# Side-chain replacements in a minibinder against an HPt domain protein

Target, an HPt domain-containing protein from Herbaspirillum: MNDNQYQHINPEPLLEAMGGDAAACRHMFGTFAQSAPATFGRLEDAIKADDAQQVKREAHSLKSMTALVGAGPLTDMLKAIEQQSRAEPPQSAQPQLPELKKLFAAVAGEVRHYVEQVGVPH

Starting binder, 65 residues: HKEDFAERFKRISETKSEEDLLEFVKDVFAKMVSKELGLDINEVKKDPDFIEARKDFIEDLKKVL

Co-folded model of the target and the binder:
Amino acid sequence: MNDNQYQHINPEPLLEAMGGDAAACRHMFGTFAQSAPATFGRLEDAIKADDAQQVKREAHSLKSMTALVGAGPLTDMLKAIEQQSRAEPPQSAQPQLPELKKLFAAVAGEVRHYVEQVGVPH
Amino acid sequence: HKEDFAERFKRISETKSEEDLLEFVKDVFAKMVSKELGLDINEVKKDPDFIEARKDFIEDLKKVL
């Protein structure tokens, strides 16, 4: 249908790691869809509060999940936010929050689309 | 010799072994994180907060196994 459906995620590395098992890969992406929004909500709240220790924790957690679904640019942004929280003094991630929200929403939408497909993607 | 990830996942969904699930999550996340960020997989695995950072993912994964 649409050759450019996935501009923000890449299912291929995990699918390859799972031996080409699309159902197992779909379960992993489905788990992202269930877990990641709550983690992002906590990260957003921590950024708004300038709570550097909580930003470090939530960014670290979310970064691993976005890596799982092959969301490279979002993963890089979360790595940078984690590094900012470790700085001395900690650097606020509030300036990045608007773009972070936009990119996370795009990634989450593509993950839901992938999970909703039946069978092997085209 | 280790099973591949798909075989491990299938066995875990049959046995419901929490120990095997934790090891599976550790190994698959370490592989994917190291690949996406260009990191040494052994350094990724040294993360002292590895399980805690992924506890919600682990609990949600249990629901679909």
């Amino acid at each position: 249908m649409n050759d450019n459906q996935y501009q923000h995620i890449n299912p291929e590395p995990l699918l390859e790691a799972m031996g080409g098992d699309a159902a197992a890969c779909r379960h992993m992406f489905g788990t992202f869809a269930q877990s990641a929004p709550a983690t992002f909500g906590r990260l957003e709240d921590a950024i708004k509060a300038d709570d550097a220790q909580q930003v470090k924790r939530e960014a670290h957690s979310l970064k691993s999940m976005t890596a799982l679904v092959g969301a490279g640019p979002l993963t890089d942004m979360l790595k940078a936010i984690e590094q900012q929280s470790r700085a001395e003094p900690p650097q606020s991630a509030q300036p990045q929050l608007p773009e972070l929200k936009k990119l996370f929403a795009a990634v989450a939408g593509e993950v839901r689309h992938y999970v909703e497909q039946v069978g092997v993607p085209h | 010799h280790k099973e591949d990830f798909a075989e491990r996942f299938k066995r875990i969904s049959e046995t419901k072994s929490e120990e095997d699930l934790l090891e599976f999550v550790k190994d698959v996340f370490a592989k994917m994180v190291s690949k996406e960020l260009g990191l040494d997989i052994n350094e990724v695995k040294k993360d002292p907060d590895f399980i805690e950072a992924r506890k919600d993912f682990i609990e949600d994964l249990k629901k679909v196994l």

The site is mostly helical. Target L14, A17, M18, M28, M65 and L68 form a nonpolar surface, accompanied by polar target residues such as T31, S35, H60 and S64. The starting binder covers it with helices 1, 2 and 4 and a loop.

All structures and binding effects here are computed rather than measured, and may be mistaken. Each candidate carries replacements in the binder and is compared with the baseline, the best design so far.

## A53F

Q: Is A53F expected to enhance or reduce affinity?

A: It is expected to reduce it sharply. Binder A53, in helix 4, rests against target S61 and makes a backbone hydrogen bond with it. With phenylalanine, the binder cannot be placed reliably, perhaps because the ring lacks room in this arrangement.

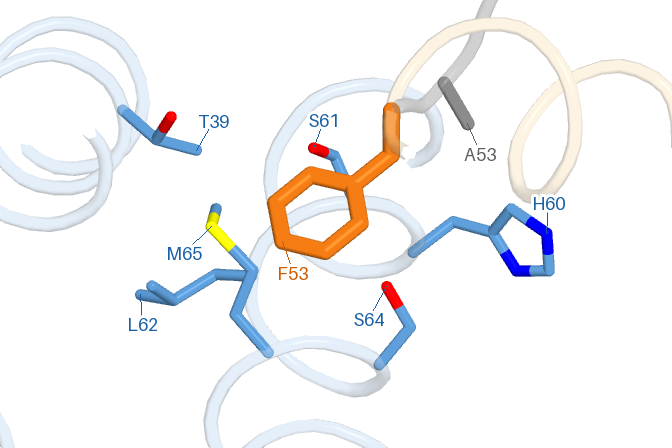
A53F overlaid on the baseline pose near target H60, S61 and S64, with the old side chain gray, the new orange and target residues blue. Only one of the repeated predictions is pictured each time, with dashes for its possible hydrogen bonds; the text goes by what most predictions agree on, which may be fewer bonds.

## F5L, D47Y and D60S

Q: Do F5L, D47Y and D60S hurt predicted binding?

A: Yes, badly. In the baseline, binder F5 touches target A17, while binder D47 and D60 hydrogen-bond to target H60 and S35 respectively. The candidate has no dependable pose, and no single replacement can be blamed.

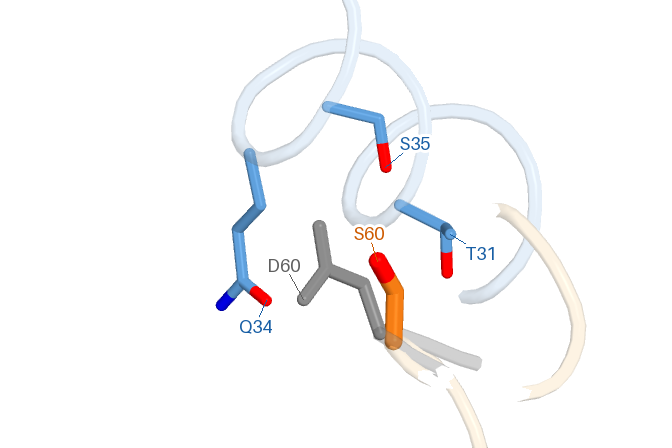
D60S overlaid on the baseline pose beside target T31, Q34 and S35.

## E36R

Q: How does E36R affect the modelled bound state?

A: It is strongly destabilised. Binder E36, in helix 2, lies against target A67, G70, G72 and T75. Arginine keeps a hydrogen bond to the target G72 backbone and adds a salt bridge to target D76, but gives up the other contacts. The new charge pair apparently cannot compensate.

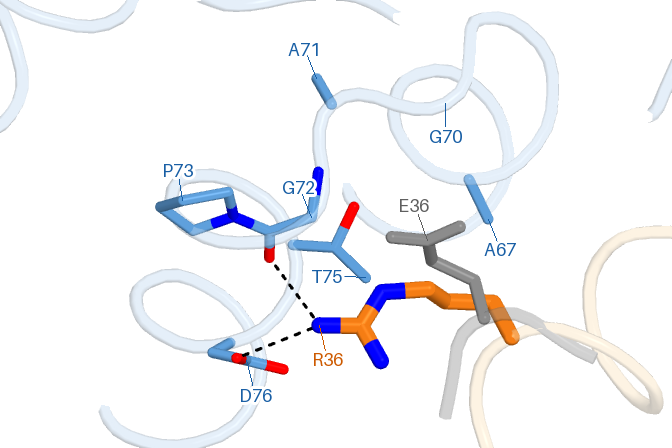
E36R with target A67, G72, T75 and D76.

## F57M

Q: Better, worse or tie: what is the prediction for F57M?

A: Far worse. Binder F57, in helix 4, sits among target M28, T31, M65 and L68. Methionine loses target M65 and the binder shifts, suggesting that a flexible chain braces this patch less well than a ring.

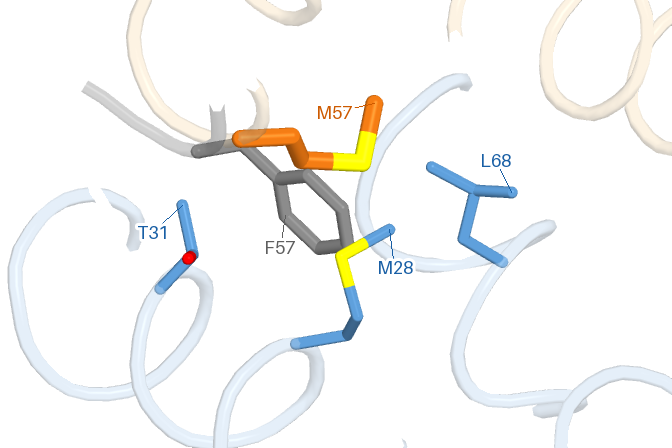
F57M near target M28, T31 and L68, with the old binder overlaid on the new pose.

## D4T, M32V and A53F

Q: Are D4T, M32V and A53F expected to enhance or reduce affinity?

A: They are expected to enhance it greatly, and all three enter the baseline. Binder T4 grazes target D21, where aspartate had no steady partner, and binder V32 keeps methionine's contacts with target P13, L14 and L68. The binder shifts, and its F53 settles among target M28, T31, F32, S35, M65 and L68.

A53F alone fared poorly, so its companions matter, though their shares cannot be separated. They may allow a pose with room for the ring.

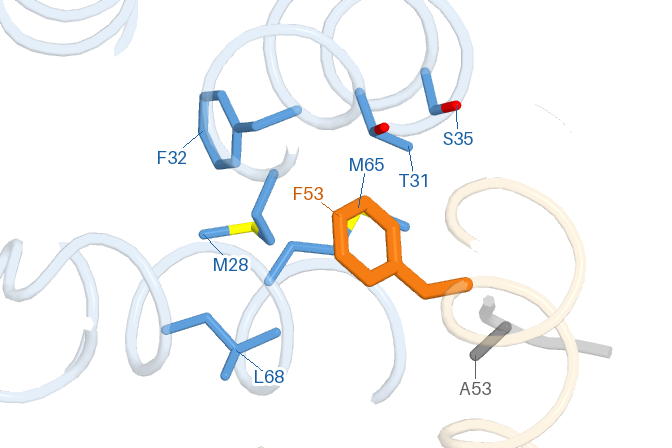
A53F among target M28, F32, M65 and L68, with the old binder overlaid on the new pose.

## E36W

Q: Does E36W hurt predicted binding?

A: Yes, severely. Binder E36 now leans on target A67, and tryptophan extends the packing to target G72 and T75. Added contact does not explain the loss; as with arginine, removing the negative charge or adding bulk may be responsible.

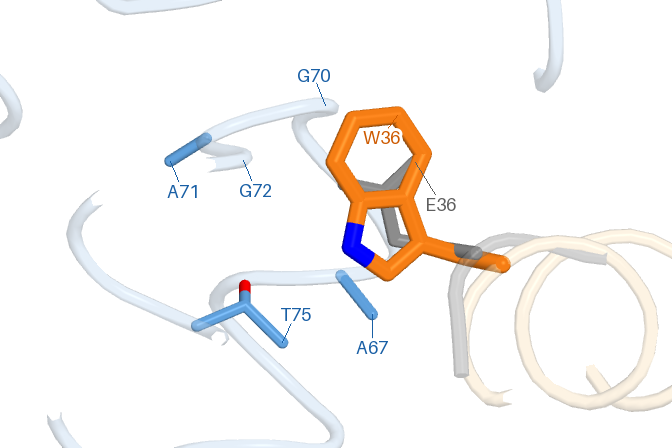
E36W with target A67, G72 and T75.

## F5Y, V32W and E36V

Q: What do F5Y, V32W and E36V do to the modelled bound state?

A: They destabilise it greatly. In the baseline, binder F5 meets target M18, D21 and A24, binder V32 meets target P13, L14 and L68, and binder E36 meets target A67. No trustworthy pose emerges afterwards. Crowding by tryptophan is plausible, but its effect is not isolated.

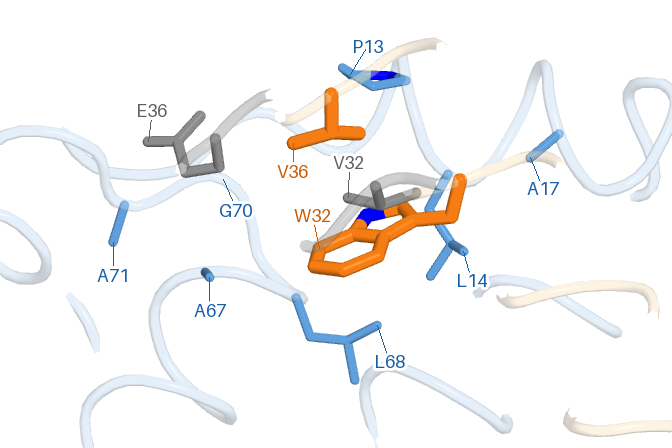
V32W and E36V near target P13, L14, A67 and L68.

## D47L

Q: Is D47L predicted to be better, worse or a tie?

A: Far worse. Binder D47, in a loop, both touches and hydrogen-bonds to target H60. Leucine stays in contact but cannot make that bond, which suggests the polar pairing matters.

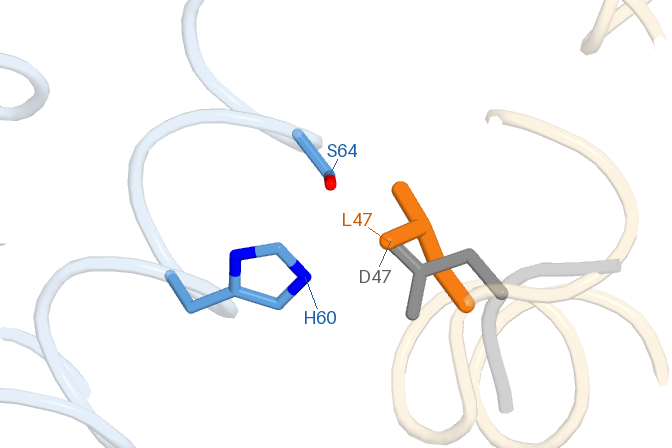
D47L with target H60 and S64.

## F53N

Q: Is F53N expected to raise or lower affinity?

A: It is expected to raise it, and N53 joins the baseline. The binder gives up the ring's broad nonpolar packing for a light touch on target S64 and M65. Meanwhile binder F29 gains target M18 and binder D49 gains target S61, so the smaller residue may let other positions seat better.

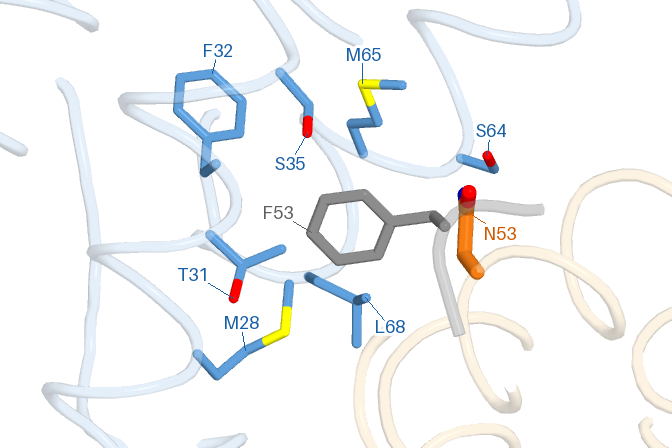
F53N with target M28, F32, S64, M65 and L68.

## D60F

Q: Does D60F hurt predicted binding?

A: No, it is essentially unchanged, and the baseline stays. Binder D60, in helix 4, only brushes target H27 and T31. Phenylalanine lies against both and reaches target Q34, without evident benefit.

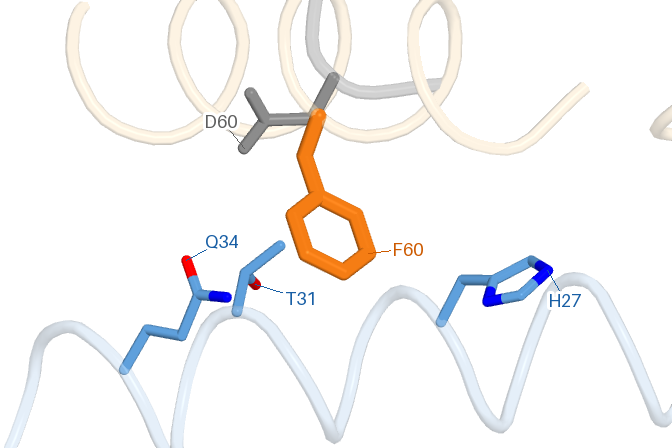
D60F with target H27, T31 and Q34.

## R54A

Q: How would you characterise the impact of R54A on the modelled bound state?

A: It is stabilised, and A54 is carried forward. Binder R54, in helix 4, only skims target L68, and alanine has no lasting contact. Elsewhere, binder N53 and D60 gain hydrogen bonds to target S64 and T31 respectively, and binder V33 reaches target A67. Trimming a long, little-used side chain may let these form.

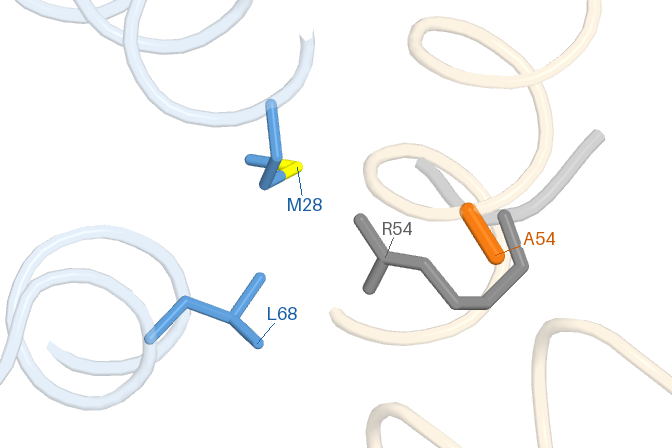
R54A with target M28 and L68.

## V28F, I51D and N53Y

Q: Better, worse or tie: what is predicted for V28F, I51D and N53Y together?

A: Far worse. Binder position 28 keeps target A17 and M18, and position 51 has no steady contact either way. Binder Y53 trades the bond to target S64 for nonpolar packing and a bond to the target F32 backbone. Binder F29 loses target L14 and M18, a possible cost that cannot be assigned to one replacement.

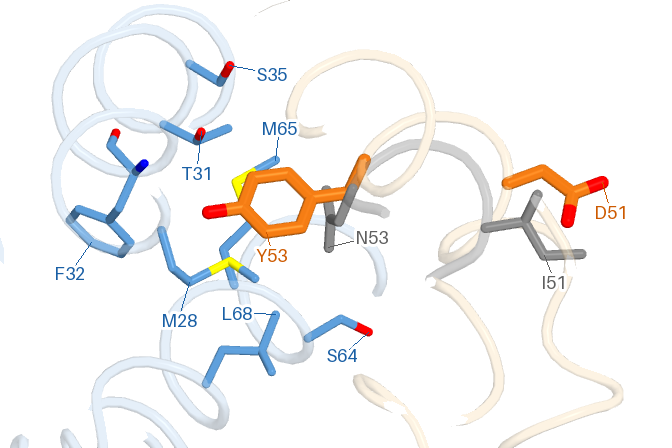
N53Y and I51D with target M28, F32, S64 and M65.

## N53Y

Q: Is N53Y alone expected to enhance or reduce affinity?

A: It is expected to do neither, so binder N53 stays. Tyrosine again exchanges the bond to target S64 for one to the F32 backbone, and nestles against target M28, T31, M65 and L68. The previous loss therefore seems to involve V28F, I51D or the combination.

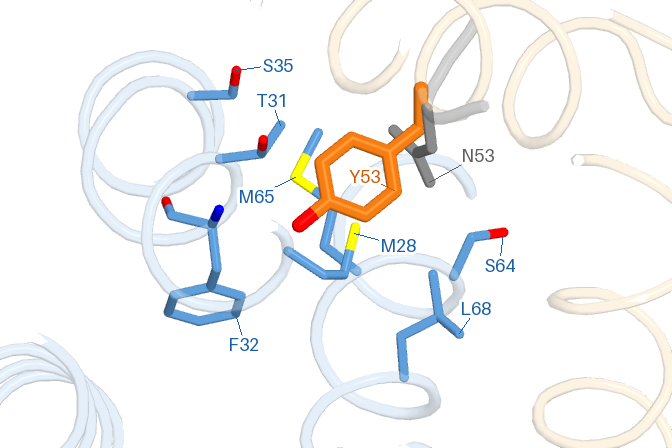
N53Y with target M28, T31, F32, S64 and L68.

## E36N, D47N and D49L

Q: Do E36N, D47N and D49L hurt predicted binding?

A: Yes, heavily. Binder positions 36, 47 and 49 keep their partners among target A67, H60 and S61, but binder N53 loses its bond to target S64 and binder V33 leaves target A67. Removing three negative charges may also weaken attraction to the target, though the individual effects are unknown.

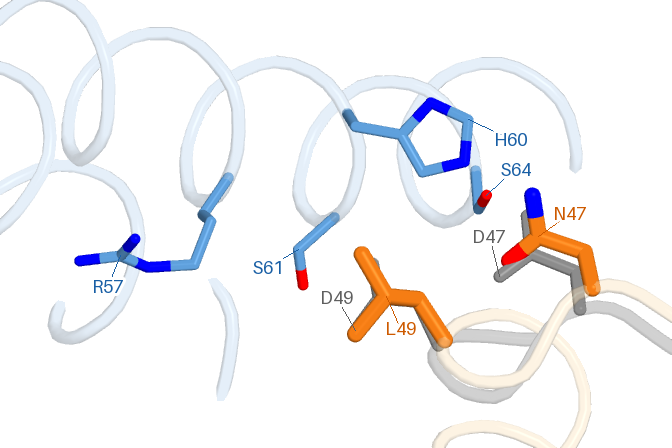
D49L and D47N with target R57, H60, S61 and S64.

## L37Y

Q: How does L37Y affect the modelled bound state?

A: It is destabilised. Binder L37, in helix 2, contacts target K63, A67 and K79, with a backbone hydrogen bond to the last. Tyrosine keeps target A67 and bonds to target T75 but loses both lysines, whose aliphatic stems may suit leucine better.

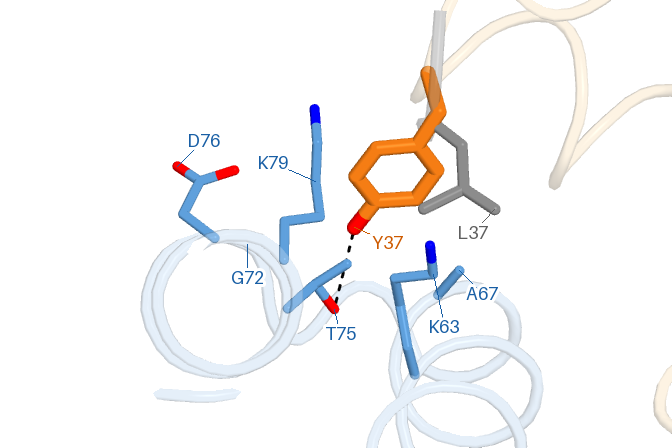
L37Y with target K63, A67, T75 and K79.

## V28I

Q: Which tag fits the prediction for V28I: better, worse or tie?

A: Tie, so valine stays. Binder V28, in helix 2, touches target A17 and M18, while isoleucine keeps only the former. This small increase in nonpolar bulk appears tolerated.

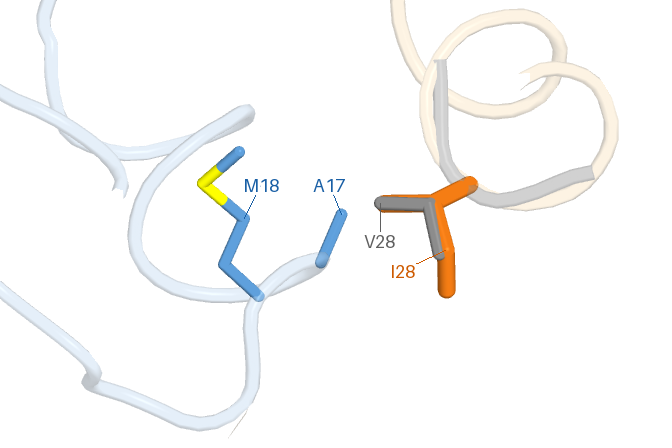
V28I with target A17 and M18.

## D60Y

Q: Is D60Y expected to raise or lower affinity?

A: Neither is expected, and the baseline stands. Binder D60's hydrogen bond to target T31 gives way to ring contacts with target H27, G30, T31 and Q34. As with phenylalanine, covering more surface here brings no clear gain.

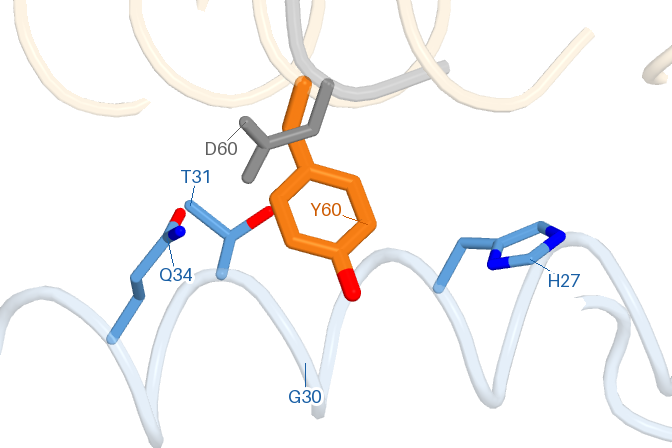
D60Y with target H27, G30, T31 and Q34.

## F50L

Q: Does F50L hurt predicted binding?

A: No, it stays about the same, and the baseline keeps F50. Either side chain at this helix 4 position only grazes target S64, so the ring probably contributes little to the interface.

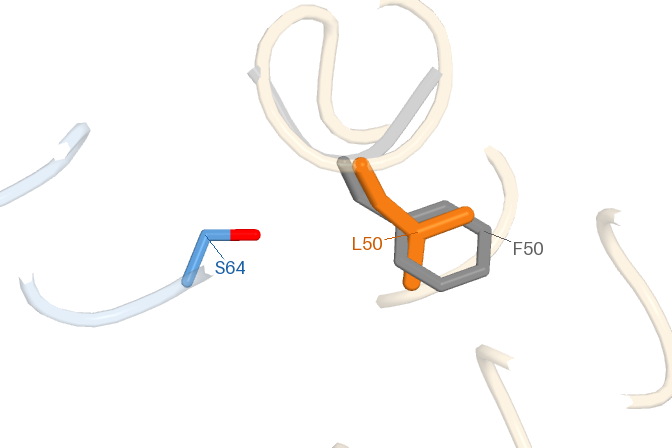
F50L beside target S64.

## What the target wants from a binder

The best design carries D4T, M32V, A53N and R54A, and is predicted to bind far better than the start, with a confidently modelled interface.

Its sequence: HKETFAERFKRISETKSEEDLLEFVKDVFAKVVSKELGLDINEVKKDPDFIENAKDFIEDLKKVL

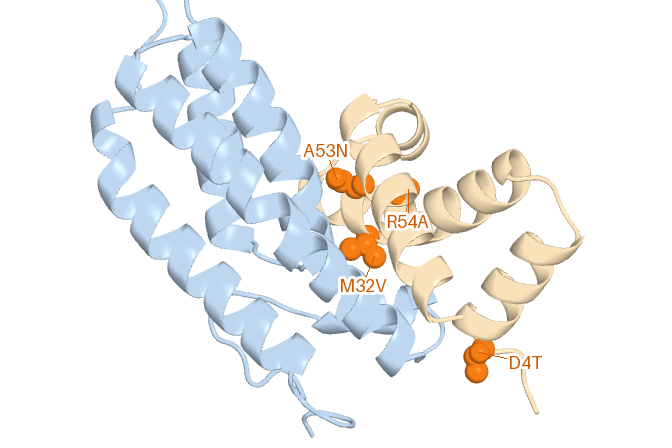
The whole final complex, with the target pale blue, the binder pale orange and side chains that differ from the start as orange spheres.

The predictions favor nonpolar cover over target L14, M18, M28 and L68, supplied by binder F5, V28, F29, V32, V33 and F57. In the starting pose, position 57 strongly prefers phenylalanine to methionine. Around this core, they favor glutamate at binder position 36 beside target A67, leucine at 37 against target K63 and K79, and aspartate at 47 bonding to target H60.

In binder helix 4, they favor asparagine at 53, bonding to target S64, next to a small alanine at 54; with that alanine present, tyrosine at 53 does about as well. Binder position 60 accepts aspartate or an aromatic ring, 50 accepts leucine, and 28 accepts isoleucine.

The predictions argue against removing the binder's acids at 36 and 47, placing bulky rings at 36 or 37, and assuming that more contact means tighter binding. Judge each replacement in context, since the same side chain can appear in both a much weaker and a much stronger predicted binder.